Fitting a nanobody to a helical surface of hemerythrin

A helical surface that mixes hydrophobic and charged side chains poses a double problem: a binder must cover the nonpolar patches while leaving nearby charges either hydrated or paired. Here the surface belongs to a hemerythrin from Betaproteobacteria, and the binder is a 121-residue nanobody.

Target sequence: MLTVLYDEPAQARMPSPEPGDVDATHQALAELIEGLIQADSAAFASRFAALLALMRLHIAEEGGLMRASRYPGIAEHEGEHHRVLGELVQLNLSLKKHGRVALARAYVKEGLAPWFDLHMATMDAALTAHLARAA

Starting nanobody: QVQLQESGGGLVQAGGSLRLSCAASRSTGLPLLVNWYRQPPGMQRELVATIDRDGDTEYADSVKGRFTISRDRARNTVYLQMNSLKPEDTGVYYCNAIYFSPRGLRIEDYWGQGTQVTVSS

The two are predicted to dock like this:
């Protein structure tokens, strides 16, 4: 639908998120990623869907901070977010349609977890430094 | 780009054994996951066995205890040892390997051309 192009994004209508909200979301993501690596097959699909939802929240929160602070790196930062989100969406569909738990678990363990650590240490750290200067 | 070559198929009597091989054309690191599928005559492809980077394996219920998936990292080759073969194991067996793309977190899905296994009663 044209709703996304027609309607303003949800984060444009909410109060600007605070750094503490982002920290809480980061902690929740880290815990969910670790839990997914260890989850049994029966629990995996529902927990993966929760990861996808939390990743969308993370993206919305950081996007709000980047726009409110006029972060010059927003295009590159959001580009990386959207690329990873796209892969997670495809894996979620594969889980729902084909039960590919082994694939999704391997992806989280070998791809997403190292990516999340690096992303936090580099791009999110740069955003944090920018926000500190803007304050 | 990776090319996969299956081998080891053939005609065998029920109760016999075969070992299938899946050799990758180049080493760009260990695949994220390697699967064996089979396609019985007139039926859809079905998953048979899976091996991940840690060497953890999973099997379809119909082959548990009879089939073993394994890997030789030095040769970039994955094997499927098939023991106690039954006529219902007849089909084309396909190797499927999944890698990370050079662009980071995108996955790339590669398939061999298949090897025929025929189990006579």
């Amino acid at each position: 639908m044209l709703t996304v192009l027609y309607d303003e994004p949800a984060q444009a209508r909410m109060p600007s998120p605070e750094p503490g909200d982002v920290d809480a979301t980061h902690q929740a993501l880290a815990e969910l990623i670790e839990g997914l690596i260890q989850a049994d097959s029966a629990a995996f699909a529902s927990r993966f869907a929760a990861l996808l939802a939390l990743m969308r929240l993370h993206i919305a929160e950081e996007g709000g901070l980047m726009r409110a602070s006029r972060y010059p790196g927003i295009a590159e930062h959001e580009g990386e977010h959207h690329r990873v989100l796209g892969e997670l969406v495809q894996l979620n569909l594969s889980l729902k349609k084909h039960g590919r738990v082994a694939l999704a678990r391997a992806y989280v363990k070998e791809g997403l977890a190292p990516w999340f650590d690096l992303h936090m240490a580099t791009m999110d750290a740069a955003l944090t430094a920018h926000l500190a200067r803007a304050a | 780009q990776v090319q996969l070559q299956e081998s080891g198929g053939g005609l065998v009597q029920a109760g016999g054994s075969l070992r299938l091989s899946c050799a990758a054309s180049r080493s760009t690191g260990l695949p994220l996951l390697v699967n064996w599928y089979r396609q019985p005559p007139g039926m859809q492809r079905e998953l048979v066995a899976t091996i991940d980077r840690d060497g953890d394996t999973e099997y379809a219920d119909s082959v548990k205890g009879r089939f073993t998936i394994s890997r030789d990292r030095a040769r970039n080759t994955v094997y499927l040892q098939m023991n106690s073969l039954k006529p219902e194991d007849t089909g084309v067996y396909y190797c499927n390997a999944i890698y990370f793309s050079p662009r980071g977190l995108r996955i790339e899905d590669y398939w061999g051309q298949g090897t025929q296994v025929t189990v006579s009663s």

Nothing here is measured; all structures and effects on binding are computed predictions. Each candidate is made from, and compared with, the best design so far, called the parent. Numbering is sequential along each chain, not by antibody convention. Target residues are labelled as such; all others belong to the nanobody, whose binding loops are CDR1, CDR2 and CDR3.

1. The predicted effect of D56S in CDR2 with G104I and L105H in CDR3 is an improvement in binding. L105 lies against target Y107, G111 and W115. H105 gives up target G111, adds target R83, V84 and E87, and still hydrogen-bonds to the tyrosine. A polar ring plausibly suits these mixed surroundings, although its contribution is not isolated. I104 grazes target R83, and position 56 has no stable contact. All three substitutions are carried forward.

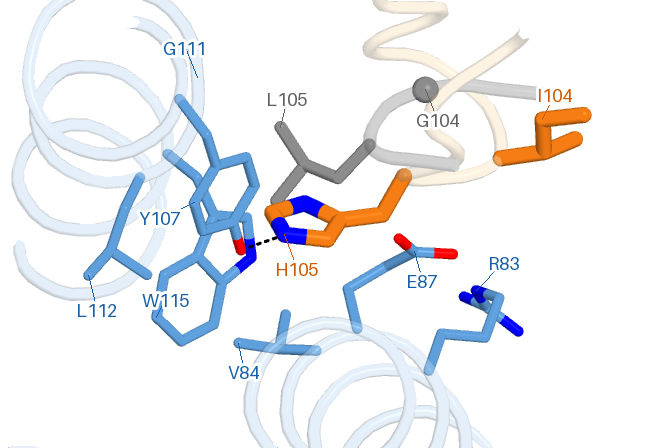
L105H and G104I beside target R83, E87, Y107 and W115, with old side chains gray, new ones orange and target residues blue. Here and below, any dashes link polar atoms that lie close in one sampled model; some don't hold up in repeat predictions, and the text doesn't count them.

2. D54N in CDR2 with F100I in CDR3 has the predicted consequence of greatly weakened binding. In the parent, D54 forms a salt bridge with target K109, and F100 covers target Y107 and G111. No reliable complex emerges, so the lost charge, the lost ring or both could be responsible.

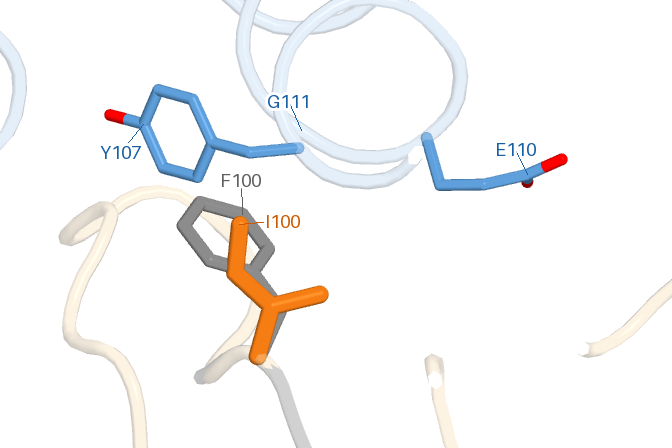
F100I beside target Y107, E110 and G111.

3. The binder receives L33V in CDR1 and H105F, and the computed outcome is a steep decline. Valine shortens a side chain that meets target A102 and L103, while phenylalanine lacks histidine's hydrogen-bonding nitrogens. The binder's placement is too uncertain to reveal new contacts.

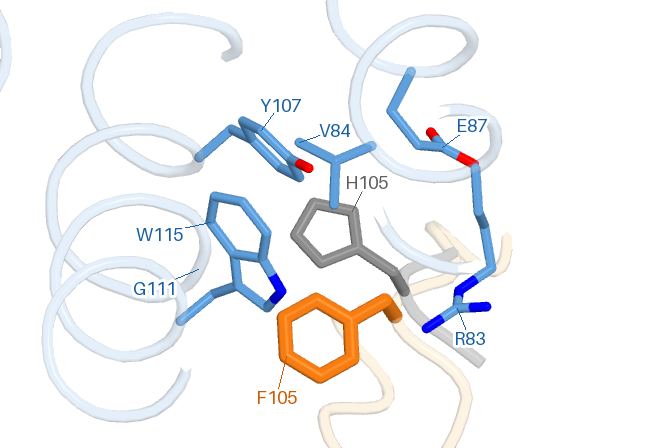
H105F among target R83, V84, E87, Y107 and W115.

4. With E58V in CDR2 and H105V, modelled binding appears greatly diminished. Again no dependable pose is found. Since E58 only brushes target A102, losing the extensive contacts of H105 is the likelier cause.

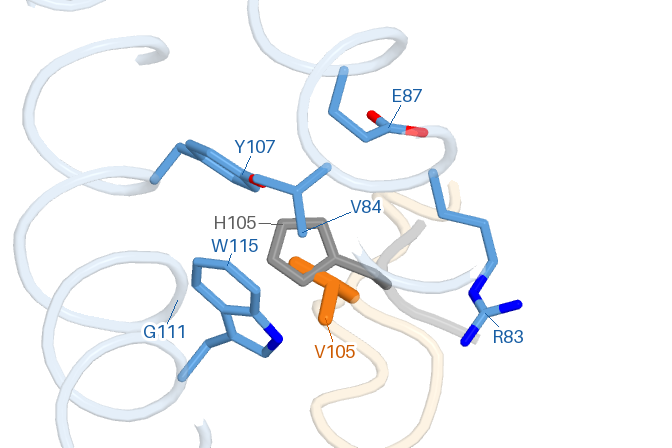
H105V among target R83, V84, E87, Y107 and W115.

5. I98D and P102R, both in CDR3, give a large predicted improvement on the parent. D98 keeps isoleucine's contact with target L103 and adds a salt bridge to target R100, in a loop. R102 skims target E110, where proline had no lasting partner. Elsewhere, L33 reaches target A106 and I107 gains a backbone hydrogen bond with target E87. Charge complementarity at either substituted position may explain the gain. Both substitutions are kept.

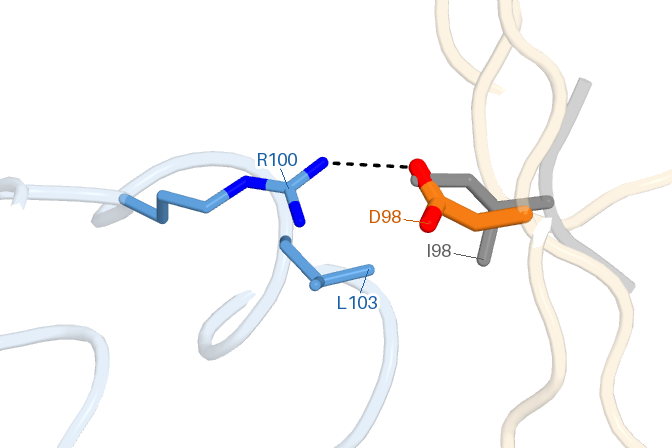
I98D beside target R100 and L103.

6. L32I in CDR1 with R53M in CDR2 is expected to make a far poorer binder. I32 retains target A106 and E110 but loses target Y107. M53 still lies against target E110 but cannot form arginine's salt bridge. A new bridge from D52 to target K109 apparently fails to compensate.

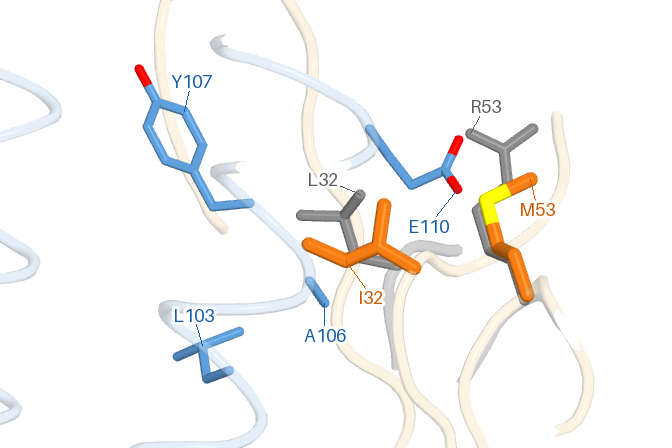
L32I and R53M beside target A106, Y107 and E110.

7. The predicted effect of R102I and I104A is a large reduction in binding. Glancing contacts disappear, from R102 to target E110 and from I104 to target R83. Such small losses do not explain the size of the decline.

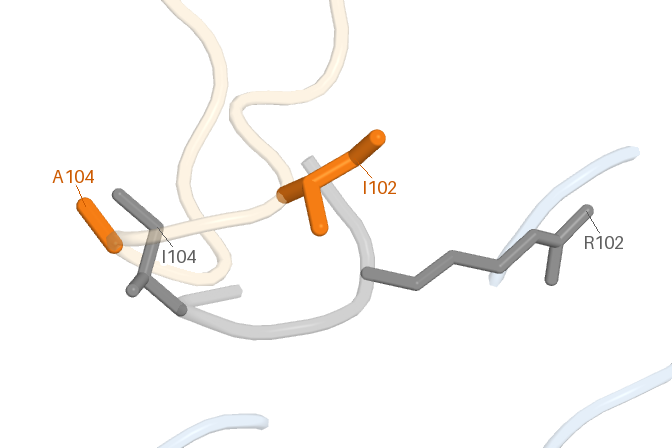
R102I and I104A, with the parent laid onto the new pose and no target residue near enough to draw.

8. The computed consequence of L32F and R53K is much weaker binding. F32 keeps leucine's partners, target A106, Y107 and E110. K53 touches that glutamate but loses the salt bridge despite its positive charge. Arginine's reach and geometry may matter, or the larger ring may fit poorly.

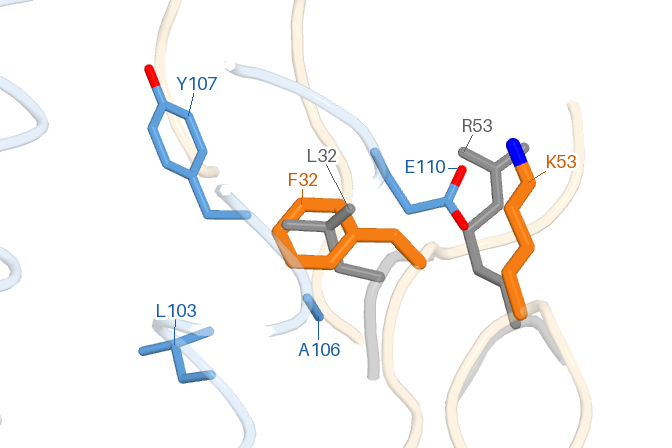
L32F and R53K beside target A106, Y107 and E110.

9. CDR3 receives F100Y, H105A and R106N, and the predicted outcome is a sharp decline. A105 retains only target R83. Y100 leaves target G111 and hydrogen-bonds to target E87, while I107 loses its contacts with that glutamate. Position 106 shifts its light touch from target E87 to target Q90. The new hydrogen bond seems a poor exchange for so much packing.

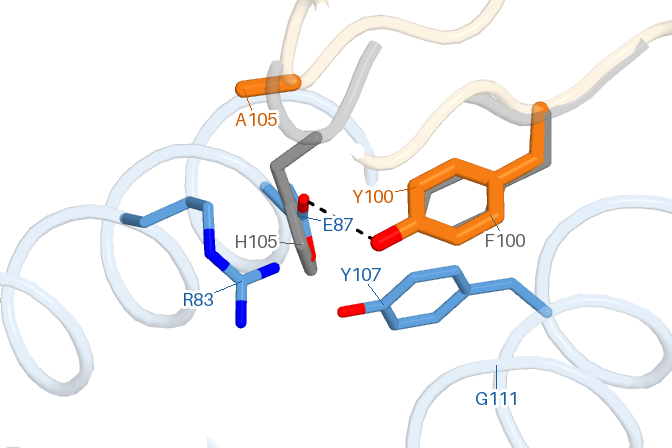
H105A and F100Y near target R83, E87, Y107 and G111, with the parent laid onto the new pose.

10. In the presence of F100Y and R102Q, modelled binding appears much diminished. Y100 keeps target Y107 and G111, but H105 loses both its packing and its hydrogen bond with target Y107. Q102 grazes target P114 and W115 instead of target E110. The damage may therefore be partly indirect, passed along the loop.

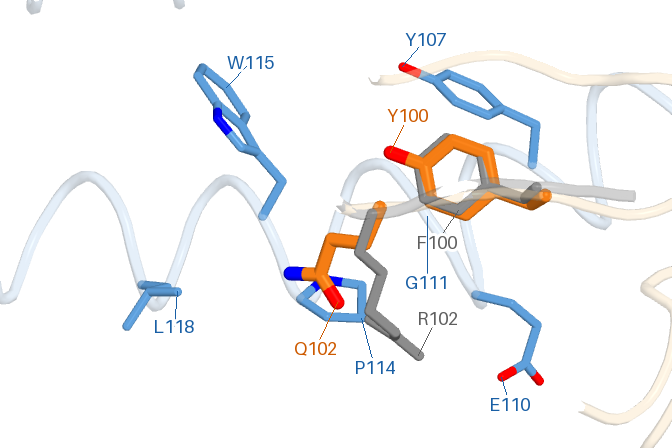
F100Y and R102Q near target Y107, G111, P114 and W115.

11. T50A and D54N, both in CDR2, give essentially no predicted change from the parent. Position 50 loses a faint contact with target A102, and N54 merely brushes target K109, without the salt bridge. Relief of repulsion from target E110 may offset this, as may new hydrogen bonds from N35 and Y37 to target R100. This tolerance casts suspicion on F100I in candidate 2, although that had a different parent. Neither substitution is kept.

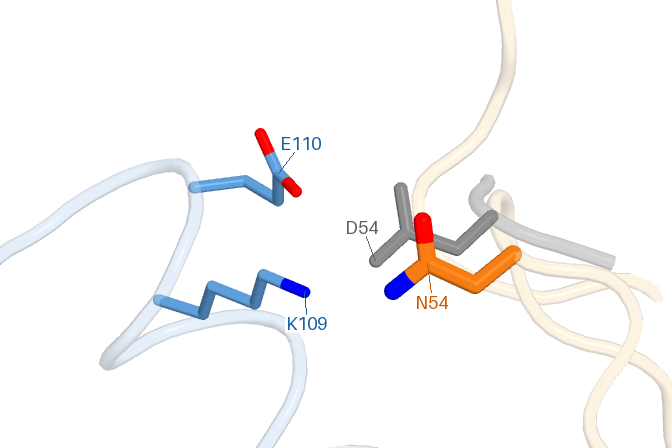
D54N beside target K109 and E110.

12. L33I with I107F in CDR3 is expected to make a much poorer binder. I33 loses target A106. F107 adds target Q90 but forfeits the backbone hydrogen bond with target E87. Nearby, F100 leaves target G111 and H105 loses its hydrogen bond, suggesting that extra bulk displaces the loop.

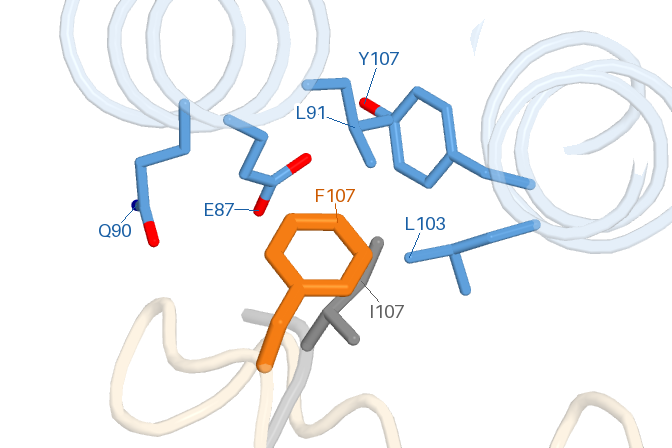
I107F among target E87, Q90, L91 and Y107.

13. The predicted effect of E58S and F100S is a large reduction in binding. S58 drops a marginal contact with target A102. S100 abandons target Y107 and G111 and only skims target E87, while H105 separates from target V84 and Y107. The phenylalanine ring may both cover the target and brace its neighbour.

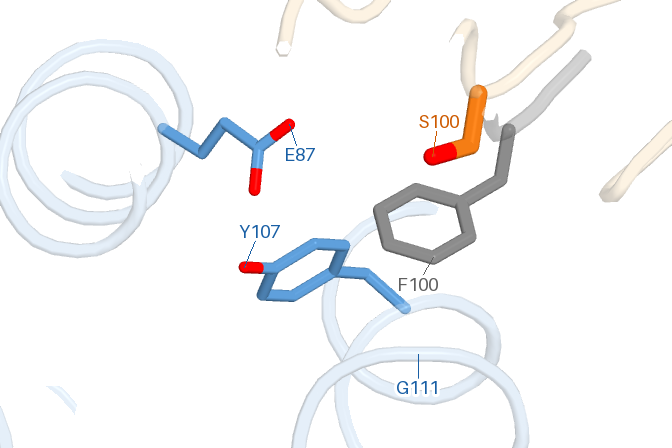
F100S near target E87, Y107 and G111.

14. F100Y with R102H has the computed consequence of weakened binding. Y100 retains target Y107 and G111, and H102 lightly touches target E110 and G111, so the contacts offer little explanation. The decline is milder than in candidate 10, which differs only at position 102: alongside Y100, histidine is preferred to glutamine.

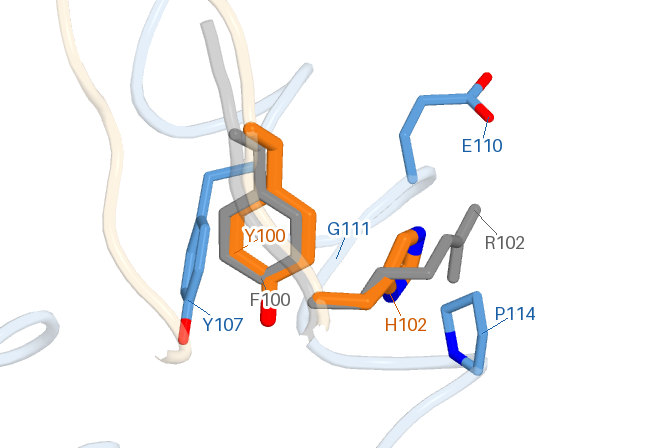
F100Y and R102H near target Y107, E110 and G111.

15. The binder receives S56D, restoring the original aspartate, and S101N in CDR3; the predicted outcome is an improvement. Neither position touches the target consistently before or after, so direct contacts do not explain the gain. Both substitutions enter the parent.

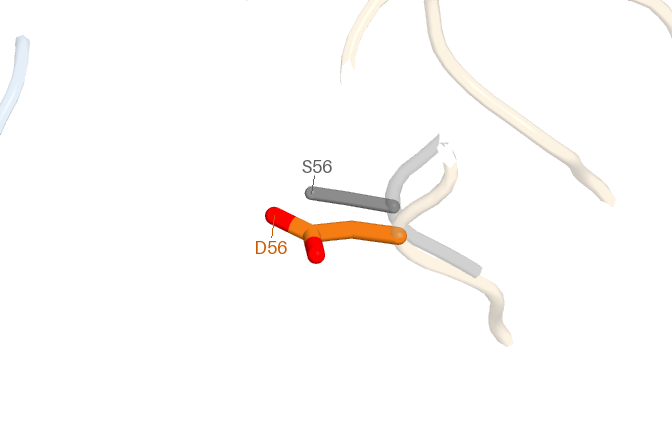
S56D, with no target residue near enough to draw.

16. With N35E in CDR1, D54E and I104E, modelled binding appears greatly diminished. E35 turns a light contact with target R100 into a salt bridge. E54 still pairs with target K109 but now presses against the like-charged target E110, and E104 leaves target R83. L32, F100 and H105 all lose some packing, which may outweigh the added pairing.

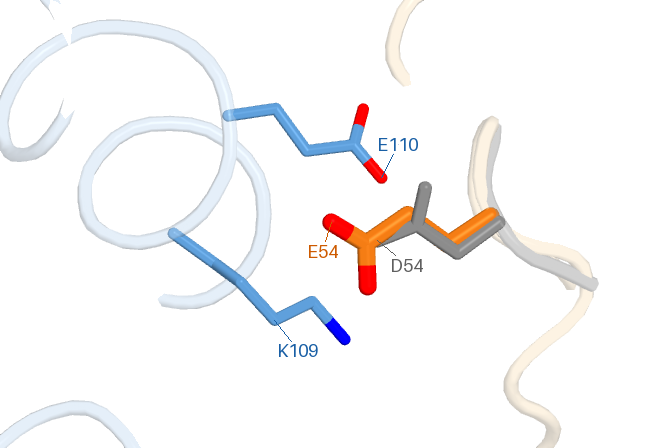
D54E beside target K109 and E110, with the parent laid onto the new pose.

17. L33V and I107K give a predicted regression from the parent. V33 keeps target L103 but loses target A102. K107 gains a salt bridge to target E87 but no longer lies against target Y107. The ion pair apparently does not repay the lost nonpolar contact.

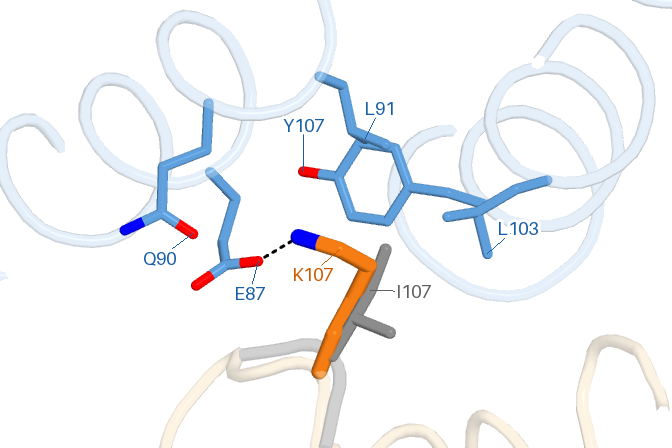
I107K among target E87, L91, L103 and Y107.

18. L32G, I104V and R106K are expected to make a far poorer binder. No trustworthy pose results. Glycine removes the side chain spanning target A106, Y107 and E110 and adds flexibility. That is the likeliest cause, since I104 and R106 only graze target R83 and E87, respectively.

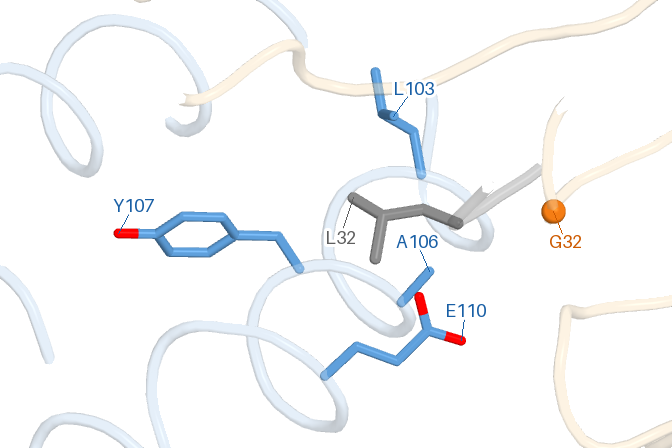
L32G beside target A106, Y107 and E110.

The best design is candidate 15, predicted to bind far better than the starting nanobody. It carries I98D, S101N, P102R, G104I and L105H.

Final sequence: QVQLQESGGGLVQAGGSLRLSCAASRSTGLPLLVNWYRQPPGMQRELVATIDRDGDTEYADSVKGRFTISRDRARNTVYLQMNSLKPEDTGVYYCNADYFNRRIHRIEDYWGQGTQVTVSS

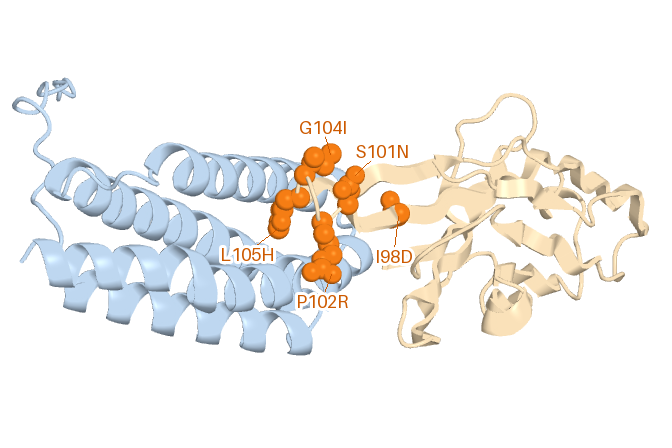
The final complex, with the target pale blue, the binder pale orange and side chains that differ from the start as orange spheres.

The predictions favor close packing around target Y107, although the preferences at individual positions are inferred from grouped substitutions. That residue is surrounded by leucine at 32, an unsubstituted phenyl ring at 100, a hydrogen-bonding histidine at 105 and isoleucine at 107. L33 extends the nonpolar cover to target A102 and L103.

Around this core, the predictions favor complementary polar groups: R53 pairs with target E110, and aspartate at 98 does well together with arginine at 102. In the final model, D98 retains its contact with target L103 but not its salt bridge, and framework Y37 hydrogen-bonds to target R100. D54 pairs with target K109, though its charge appears negotiable. The changes to avoid are those that shrink or enlarge the core side chains, replace R53 or R102, or gain a salt bridge at the expense of packing.